# Mutating a minibinder against the tail terminator

Target, the tail terminator: MMITRKTPFAPGAARELLRSTPEFMELVGDDPQRITTRELPDPLRGPCVTIYTGVNRRQNIELSKPRLIVSVWVPAAEILVDQGIDMDPEELSWDVADLAGRIFDRHRQMGRGGGFEFRGVTWRSEWDAGPTTMVDRERGAESPLYRSVIEILMKVGSGPR

Starting binder: SEEEALEIYRAAKSRYLRDYREARSGGGSRRARRRAERSDDELLRALAQLFRAYRERRRRENQ

Predicted complex (target, then binder):
């Protein structure tokens, strides 16, 4: 189990790192399903996070260094107000994405508790780009979704042995 | 309260943005980076507390 020939699932590792951070979970309503490697929850009632592999996985010839696209999605102000959240949705998406980036960046070094474990594999992560804020009108029914994106570089620790 | 939590969050965000800017400036020192890391932790905690306050109020309203 600790040593495997299977390609490690980097998006899952990133997802579990965020899910294991209690303060971050508060931002997503303490709902693990709001941090997903699959489809965005519908409807959105507050911040949600999607984690996908970067474009053209083949460009990352070193399979131990996958690039992840981590997006924070926030619904329009009307929906936030209905949930009792008195904050600007664009700014909120940026703040949550920035904080997620910092959580990932804490794990850039192995030797100072920097790595984290997921399914028997030690991972490192570092914040590479963003946040970049944009508006998504395709997923918003009557109002847009506010999206902030960061890029994370992941690295699998090569286990000795 | 929510109002207190919001003020704490805005103050923490202000400090974080200042510390982050200083950590990024040319010659970003080890001390400046560590200060930005502490400000980042404070901001995360402040925003988390604010969201907890929002959730608690909503829970009370639903009872």
């Amino acid at each position: 189990m600790m040593i495997t020939r299977k390609t490690p699932f980097a998006p899952g590792a990133a997802r579990e790192l965020l899910r294991s951070t209690p303060e971050f979970m508060e931002l997503v309503g303490d709902d693990p399903q709001r941090i997903t490697t699959r489809e965005l929850p519908d409807p959105l009632r507050g911040p949600c996070v999607t984690i996908y592999t970067g474009v053209n996985r083949r460009q990352n010839i070193e399979l131990s260094k996958p690039r992840l696209i981590v997006s924070v999605w926030v619904p329009a102000a009307e929906i936030l107000v209905d949930q009792g959240i008195d904050m600007d949705p664009e700014e909120l998406s940026w703040d949550v994405a920035d904080l997620a980036g910092r959580i990932f960046d804490r794990h850039r070094q192995m030797g100072r508790g920097g790595g984290f474990e997921f399914r028997g594999v030690t991972w490192r992560s570092e914040w590479d780009a963003g946040p970049t804020t944009m508006v998504d009108r395709e997923r918003g029914a009557e109002s847009p979704l506010y999206r902030s994106v960061i890029e994370i570089l992941m690295k699998v620790g090569s286990g000795p042995r | 309260s929510e109002e207190e939590a919001l003020e704490i969050y805005r103050a923490a965000k202000s400090r974080y943005l200042r510390d982050y800017r200083e950590a990024r400036s040319g010659g970003g020192s080890r001390r400046a980076r560590r200060r930005a890391e502490r400000s980042d932790d404070e901001l995360l905690r402040a925003l988390a507390q604010l969201f907890r306050a929002y959730r608690e109020r909503r829970r009370r309203e639903n009872q």

All structures and binding effects here are predictions; none of the binders was made or tested.

## 1. F51Y

F51Y, in binder helix 2, caused a large predicted loss against the starting design, which served as the reference until a mutant surpassed it. F51 had nestled among target L27, P47, I85 and L92, whereas the mutant could not be placed reliably on the target. Tyrosine adds only a hydroxyl, which suggests that this nonpolar pocket tolerates extra polarity or length poorly.

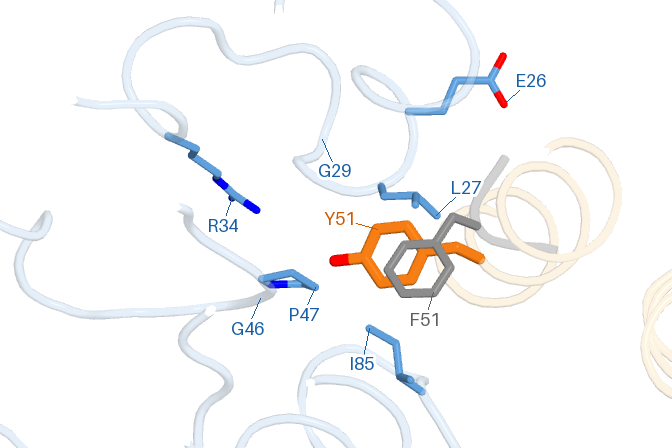
F51Y near target L27, P47 and I85, with the old side chain in gray, the new one in orange and target residues in blue. Here and below, any dashes link polar atoms that lie close in one sampled model; a bond that most other predictions lack is treated as absent in the text.

## 2. R55N

The predicted effect of R55N, a turn farther along helix 2, was neutral, and the reference stood. Arginine had formed a salt bridge with target E26; asparagine instead hydrogen-bonded to the E26 backbone and lay against target G29. These contacts may have offset the missing charge pair.

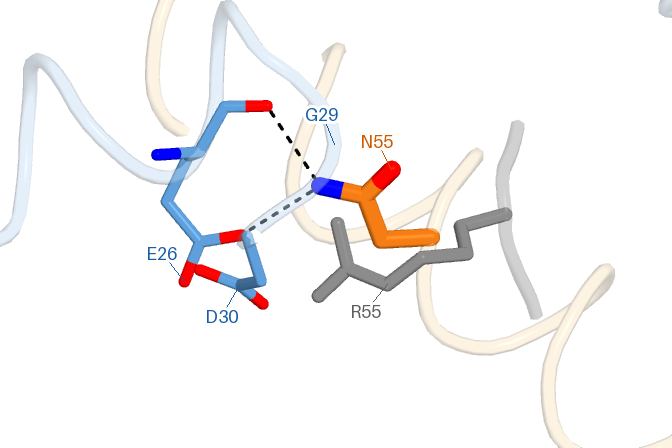
R55N beside target E26, G29 and D30.

## 3. E2R/L50M

E2R/L50M, with a mutation in each helix, was computed to be unfavorable. Both original residues had only grazed the target. R2 now reached target D86 and the G84 backbone, and M50 rested on target M87, but binder R57 lost its own bond to G84 and binder Y54 left target I85. New contacts on this loop may simply have displaced old ones, although neither mutation could be blamed individually.

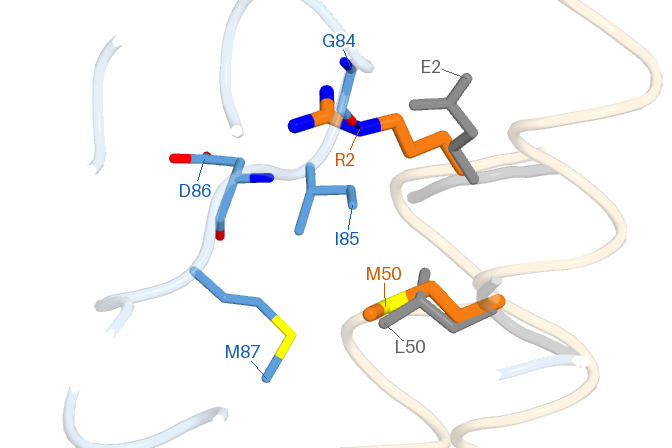
E2R/L50M along the target loop from G84 to M87.

## 4. D41E

D41E, in helix 2, produced a predicted gain and became the reference. Aspartate had formed a salt bridge with target R106, which the longer glutamate scarcely reached. However, neighboring binder D40 no longer sat close to the like charge of target D98. Relief of that repulsion may have outweighed the lost bridge.

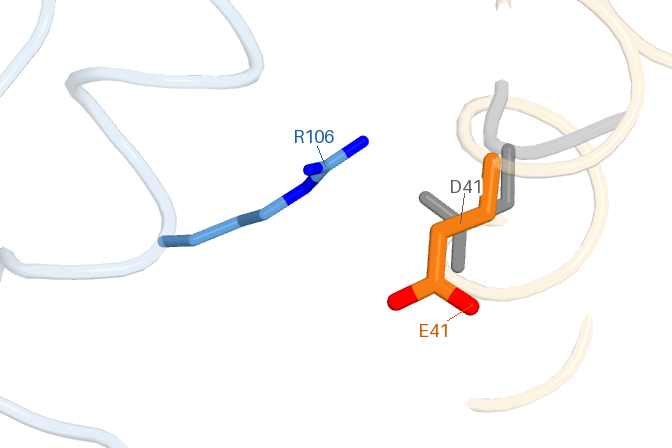
D41E beside target R106.

## 5. Y20T

Y20T, in helix 1, made essentially no predicted difference and was not kept. The tyrosine ring had leaned on target R102, while the shorter threonine made only glancing contact. That packing was apparently dispensable.

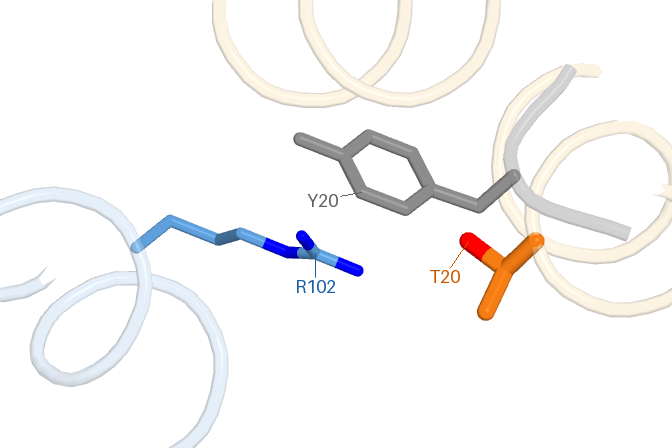
Y20T beside target R102.

## 6. A48H

The predicted effect of A48H was strongly negative. Alanine had fitted against target E23 and E26, where binder helix 2 met a target helix, and the mutant had no dependable bound model. An imidazole ring was probably too large for a space that suited a methyl group.

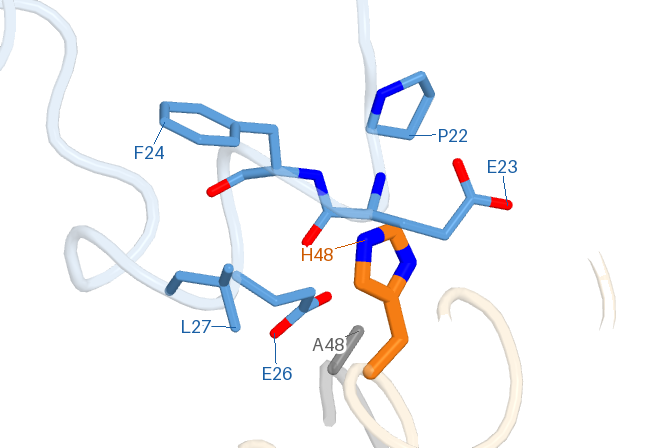
A48H overlaid on the reference pose, near target E23, E26 and L27.

## 7. Y16F/F51L

A large predicted loss followed Y16F/F51L. Without its hydroxyl, binder residue 16 in helix 1 still lay against target R102 but could not hydrogen-bond to it or to D98. Leucine at binder position 51 reached only target L27, leaving P47, I85 and L92 behind. Either the lost bonds or the underfilled pocket could have been responsible.

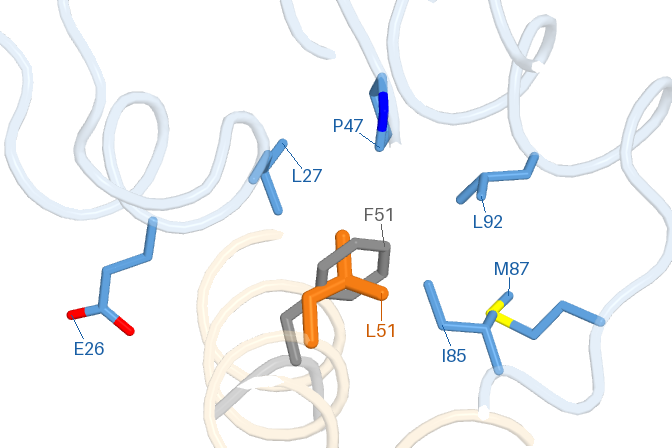
F51L among target L27, P47, I85 and L92.

## 8. Y9R/Y16L

Y9R/Y16L was computed to be highly unfavorable. These helix 1 tyrosines had combined packing with hydrogen bonding, Y9 at target M87 and D95, and Y16 at target D98 and R102. The mutant's position on the target was too uncertain to reveal what either replacement did.

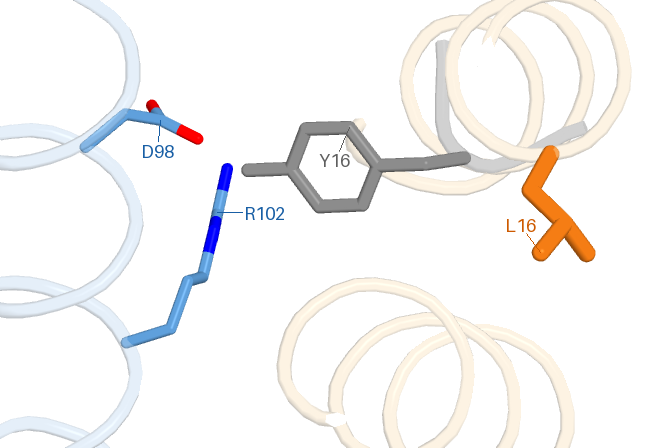
Y16L overlaid on the reference pose, beside target D98 and R102.

## 9. L47Q

L47Q, in helix 2, brought a large predicted loss. Leucine had spanned target L27 and M87, and no trustworthy complex emerged with glutamine. Because the side chains are similar in size, the likely cost was burying a polar amide between hydrophobic residues.

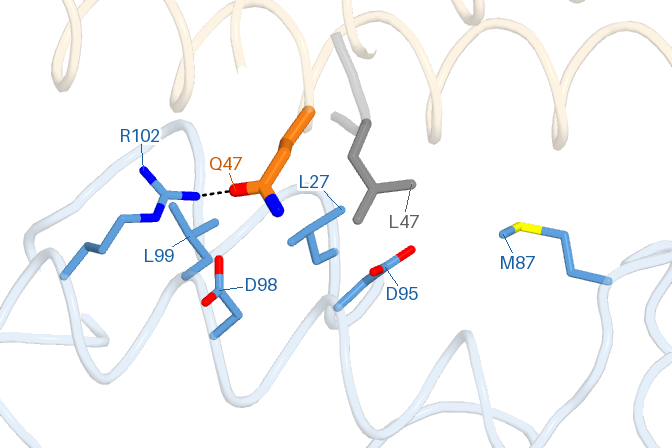
L47Q with target L27, M87, D95 and L99.

## 10. L43E/R58H

The predicted effect of L43E/R58H, both in helix 2, was strongly positive, and this mutant became the reference. E43 kept leucine's contact with target L99 and added a salt bridge to R102, despite approaching the negative D98. Binder D40 also paired with target R102, while binder Y16 lost its hydrogen bonds.

H58, like the arginine before it, touched target Q83 and bonded to the D82 backbone. The new charge pairs offer one explanation, but neither mutation was tried alone, so the credit could not be divided.

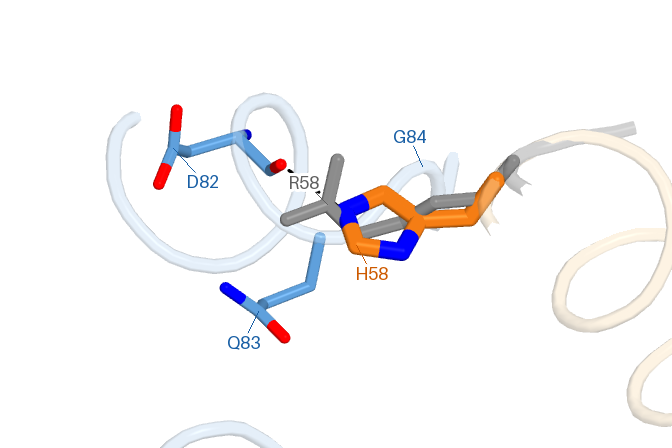
R58H beside target D82, Q83 and G84.

## 11. D40F

D40F, in helix 2, led to a predicted loss. Aspartate had formed salt bridges with target R102 and R106; phenylalanine instead packed against both, along with L99 and I103, while binder L44 lost contact with I103. Binder E37 and E41 took up pairing with target R106, evidently without making up the difference. An acid seemed to suit this basic patch better than a ring.

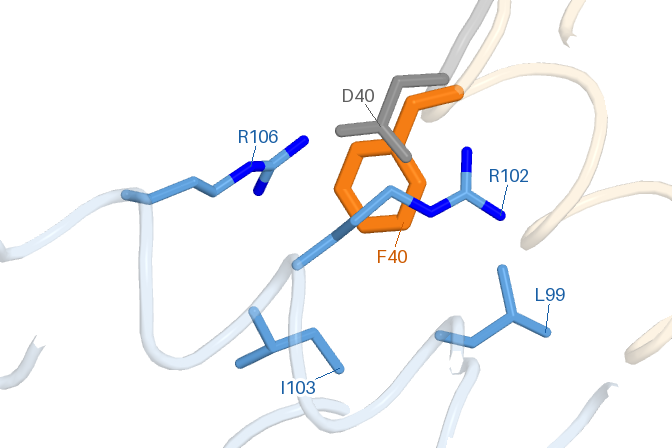
D40F among target L99, R102, I103 and R106.

## 12. E43F

E43F was computed to be favorable and joined D41E and R58H in the reference. Binder residues 40 and 43 gave up their salt bridges to target R102, but the ring covered target D95 as well as L99 and removed a negative charge from beside D98. Binder Y9 and K13 also settled against target D95, and Y16 regained its bond to D98. Closer packing and less repulsion plausibly repaid the lost bridges.

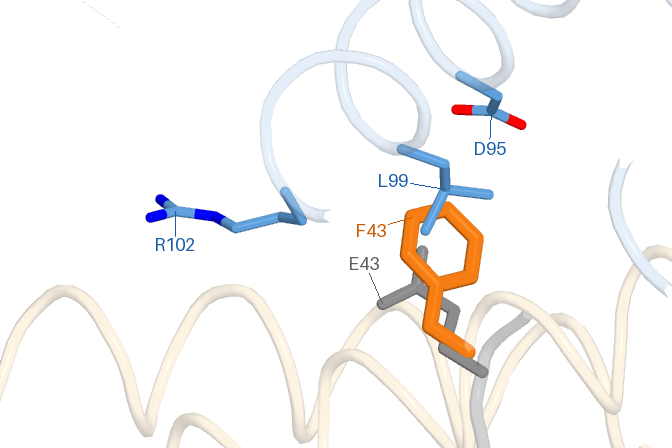
E43F beside target D95, L99 and R102.

## 13. K13Q/R57H

For K13Q/R57H, the predicted effect was sharply negative. In helix 1, lysine's salt bridges to target E91 and D95 became hydrogen bonds from neutral glutamine. In helix 2, histidine found no lasting contact where arginine had bonded to the target G84 backbone. Either loss, of charge or of reach, could have mattered.

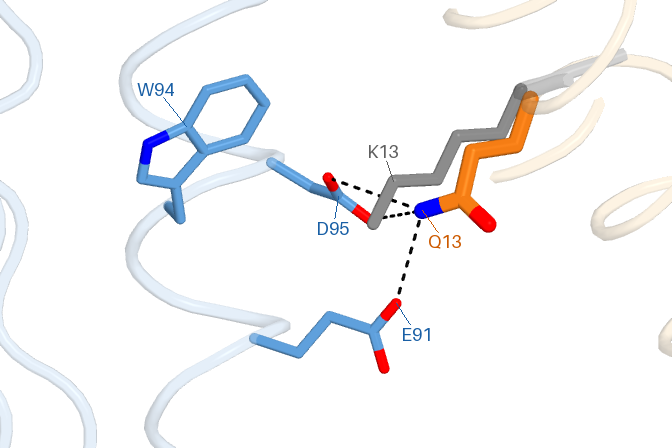
K13Q beside target E91, W94 and D95.

## 14. F43V

F43V resulted in a large predicted loss. Valine still touched target L99 but fell short of D95, and the packing of binder Y9 and K13 on D95, and of Y16 on D98, disappeared too. A short, branched side chain probably could not support the surrounding interface.

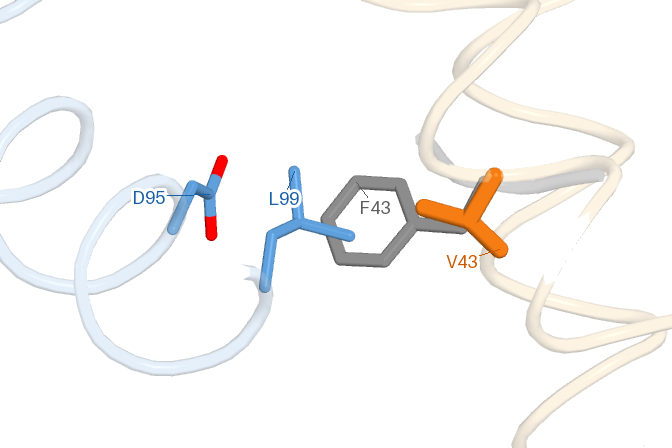
F43V beside target D95 and L99.

## 15. F43W

F43W was computed to be strongly unfavorable. Tryptophan retained target D95 and L99 and extended to W94 and D98, while binder Y9 stopped packing against D95. The contacts alone did not explain so large a loss, though the bigger ring may have crowded its neighbors.

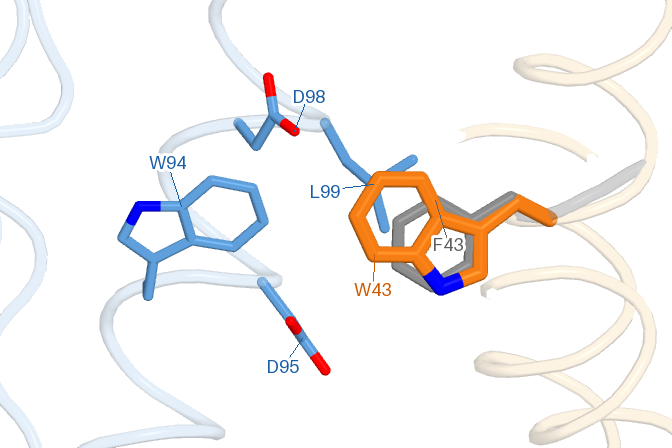
F43W among target W94, D95, D98 and L99.

## 16. L44F

A large predicted loss came with L44F in helix 2. The ring kept leucine's contacts with target E23, L99 and I103 and added F24. Elsewhere, binder A48 parted from target E26, and binder Y16 lost its bond to R102, suggesting that the extra bulk disturbed how the helices sat.

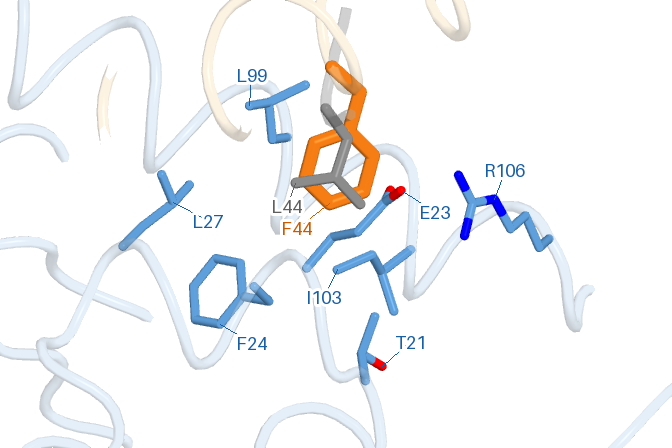
L44F among target E23, F24, L99 and I103.

## 17. Y16V/R34Y

The predicted effect of Y16V/R34Y was strongly negative. Valine lost tyrosine's hydrogen bonds and packing at target D98 and R102, and binder D40 lost its bridge to R106. In helix 2, binder R34 had only brushed target R112, and tyrosine held no stable contact. Y16V was therefore the likelier cause, although it was not isolated.

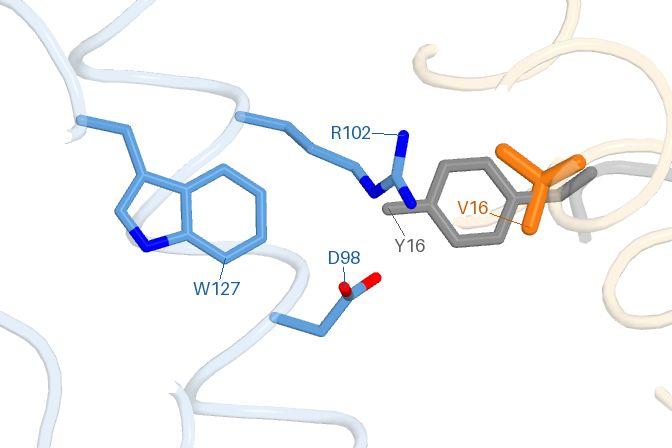
Y16V near target D98, R102 and W127.

## 18. F51W

F51W was computed to be very unfavorable. Tryptophan kept the pocket contacts with target L27, P47, I85 and L92 and bonded to the E26 backbone. However, binder R55 lost its bridge to E26, and binder L44 left target I103. Together with the tyrosine and leucine mutants, this suggested a pocket closely matched to phenylalanine.

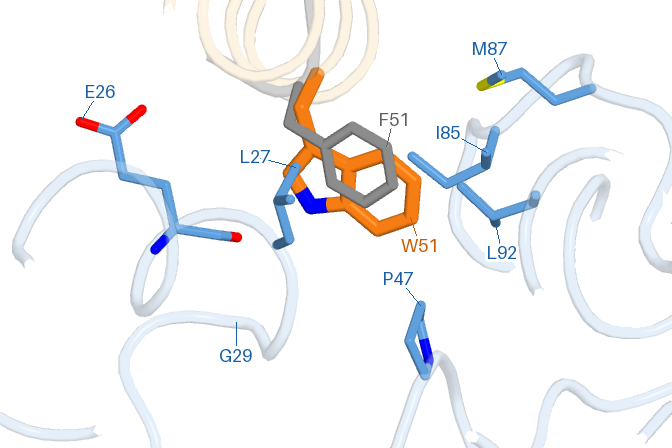
F51W among target E26, L27, P47, I85 and L92.

## 19. K13T

K13T caused a large predicted loss. Lysine had paired with target E91 and D95, and the threonine mutant yielded no reliable bound structure. As the mutant containing K13Q had also suggested, this acidic patch appeared to need a long, positively charged partner.

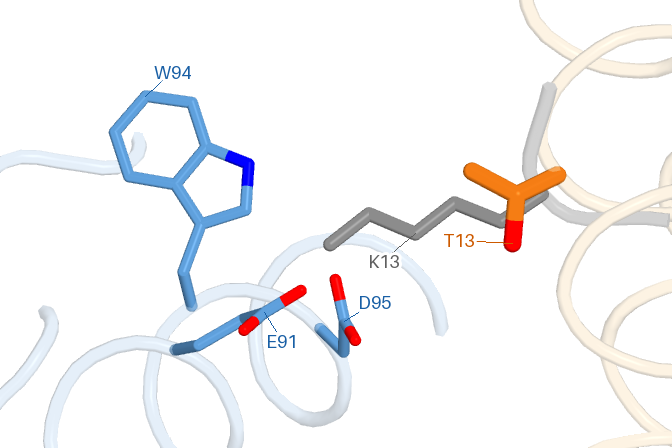
K13T near target E91, W94 and D95.

## The final design

The best design was mutant 12, which carried D41E/L43F/R58H relative to the start. It showed a large predicted gain over the starting binder, and its interface was modelled with confidence.

Final binder: SEEEALEIYRAAKSRYLRDYREARSGGGSRRARRRAERSDEEFLRALAQLFRAYRERHRRENQ

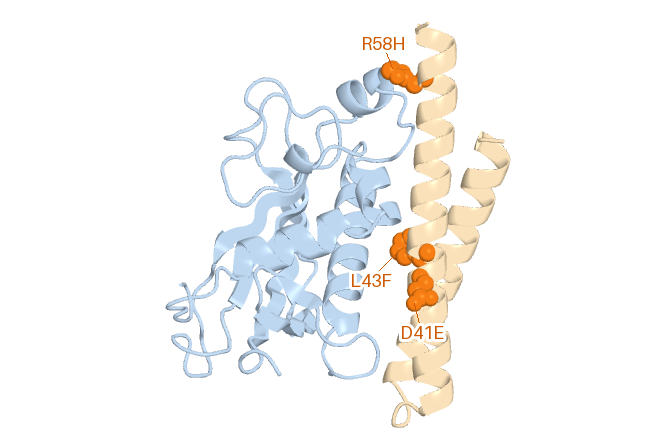
The final complex, with the target in pale blue, the binder in pale orange and the side chains of D41E/L43F/R58H as orange spheres.

## What the target wants from a binder

The predictions favored a closely fitted hydrophobic face on binder helix 2: F51 in the pocket of target L27, P47, I85 and L92, leucines at 44 and 47, and a small residue at 48. At binder position 43, phenylalanine over target D95 and L99 did best, glutamate was workable, and valine and tryptophan were poor.

Around that core, they favored complementary polar groups: a positive K13 facing target E91 and D95, an acidic D40 near target R102 and R106, and probably tyrosines at binder positions 9 and 16 to bond with D95, D98 and R102. Glutamate was preferred to aspartate at binder position 41, whereas the contribution of H58 remained unresolved. Positions 20 and 55 tolerated smaller polar residues.

The predictions argued against adding polarity at binder positions 47 or 51, enlarging 44, 48 or 51, and removing the charge at 13. Bulkier side chains often touched more of the target yet gave a predicted loss, so fit appeared to matter more than the extent of contact.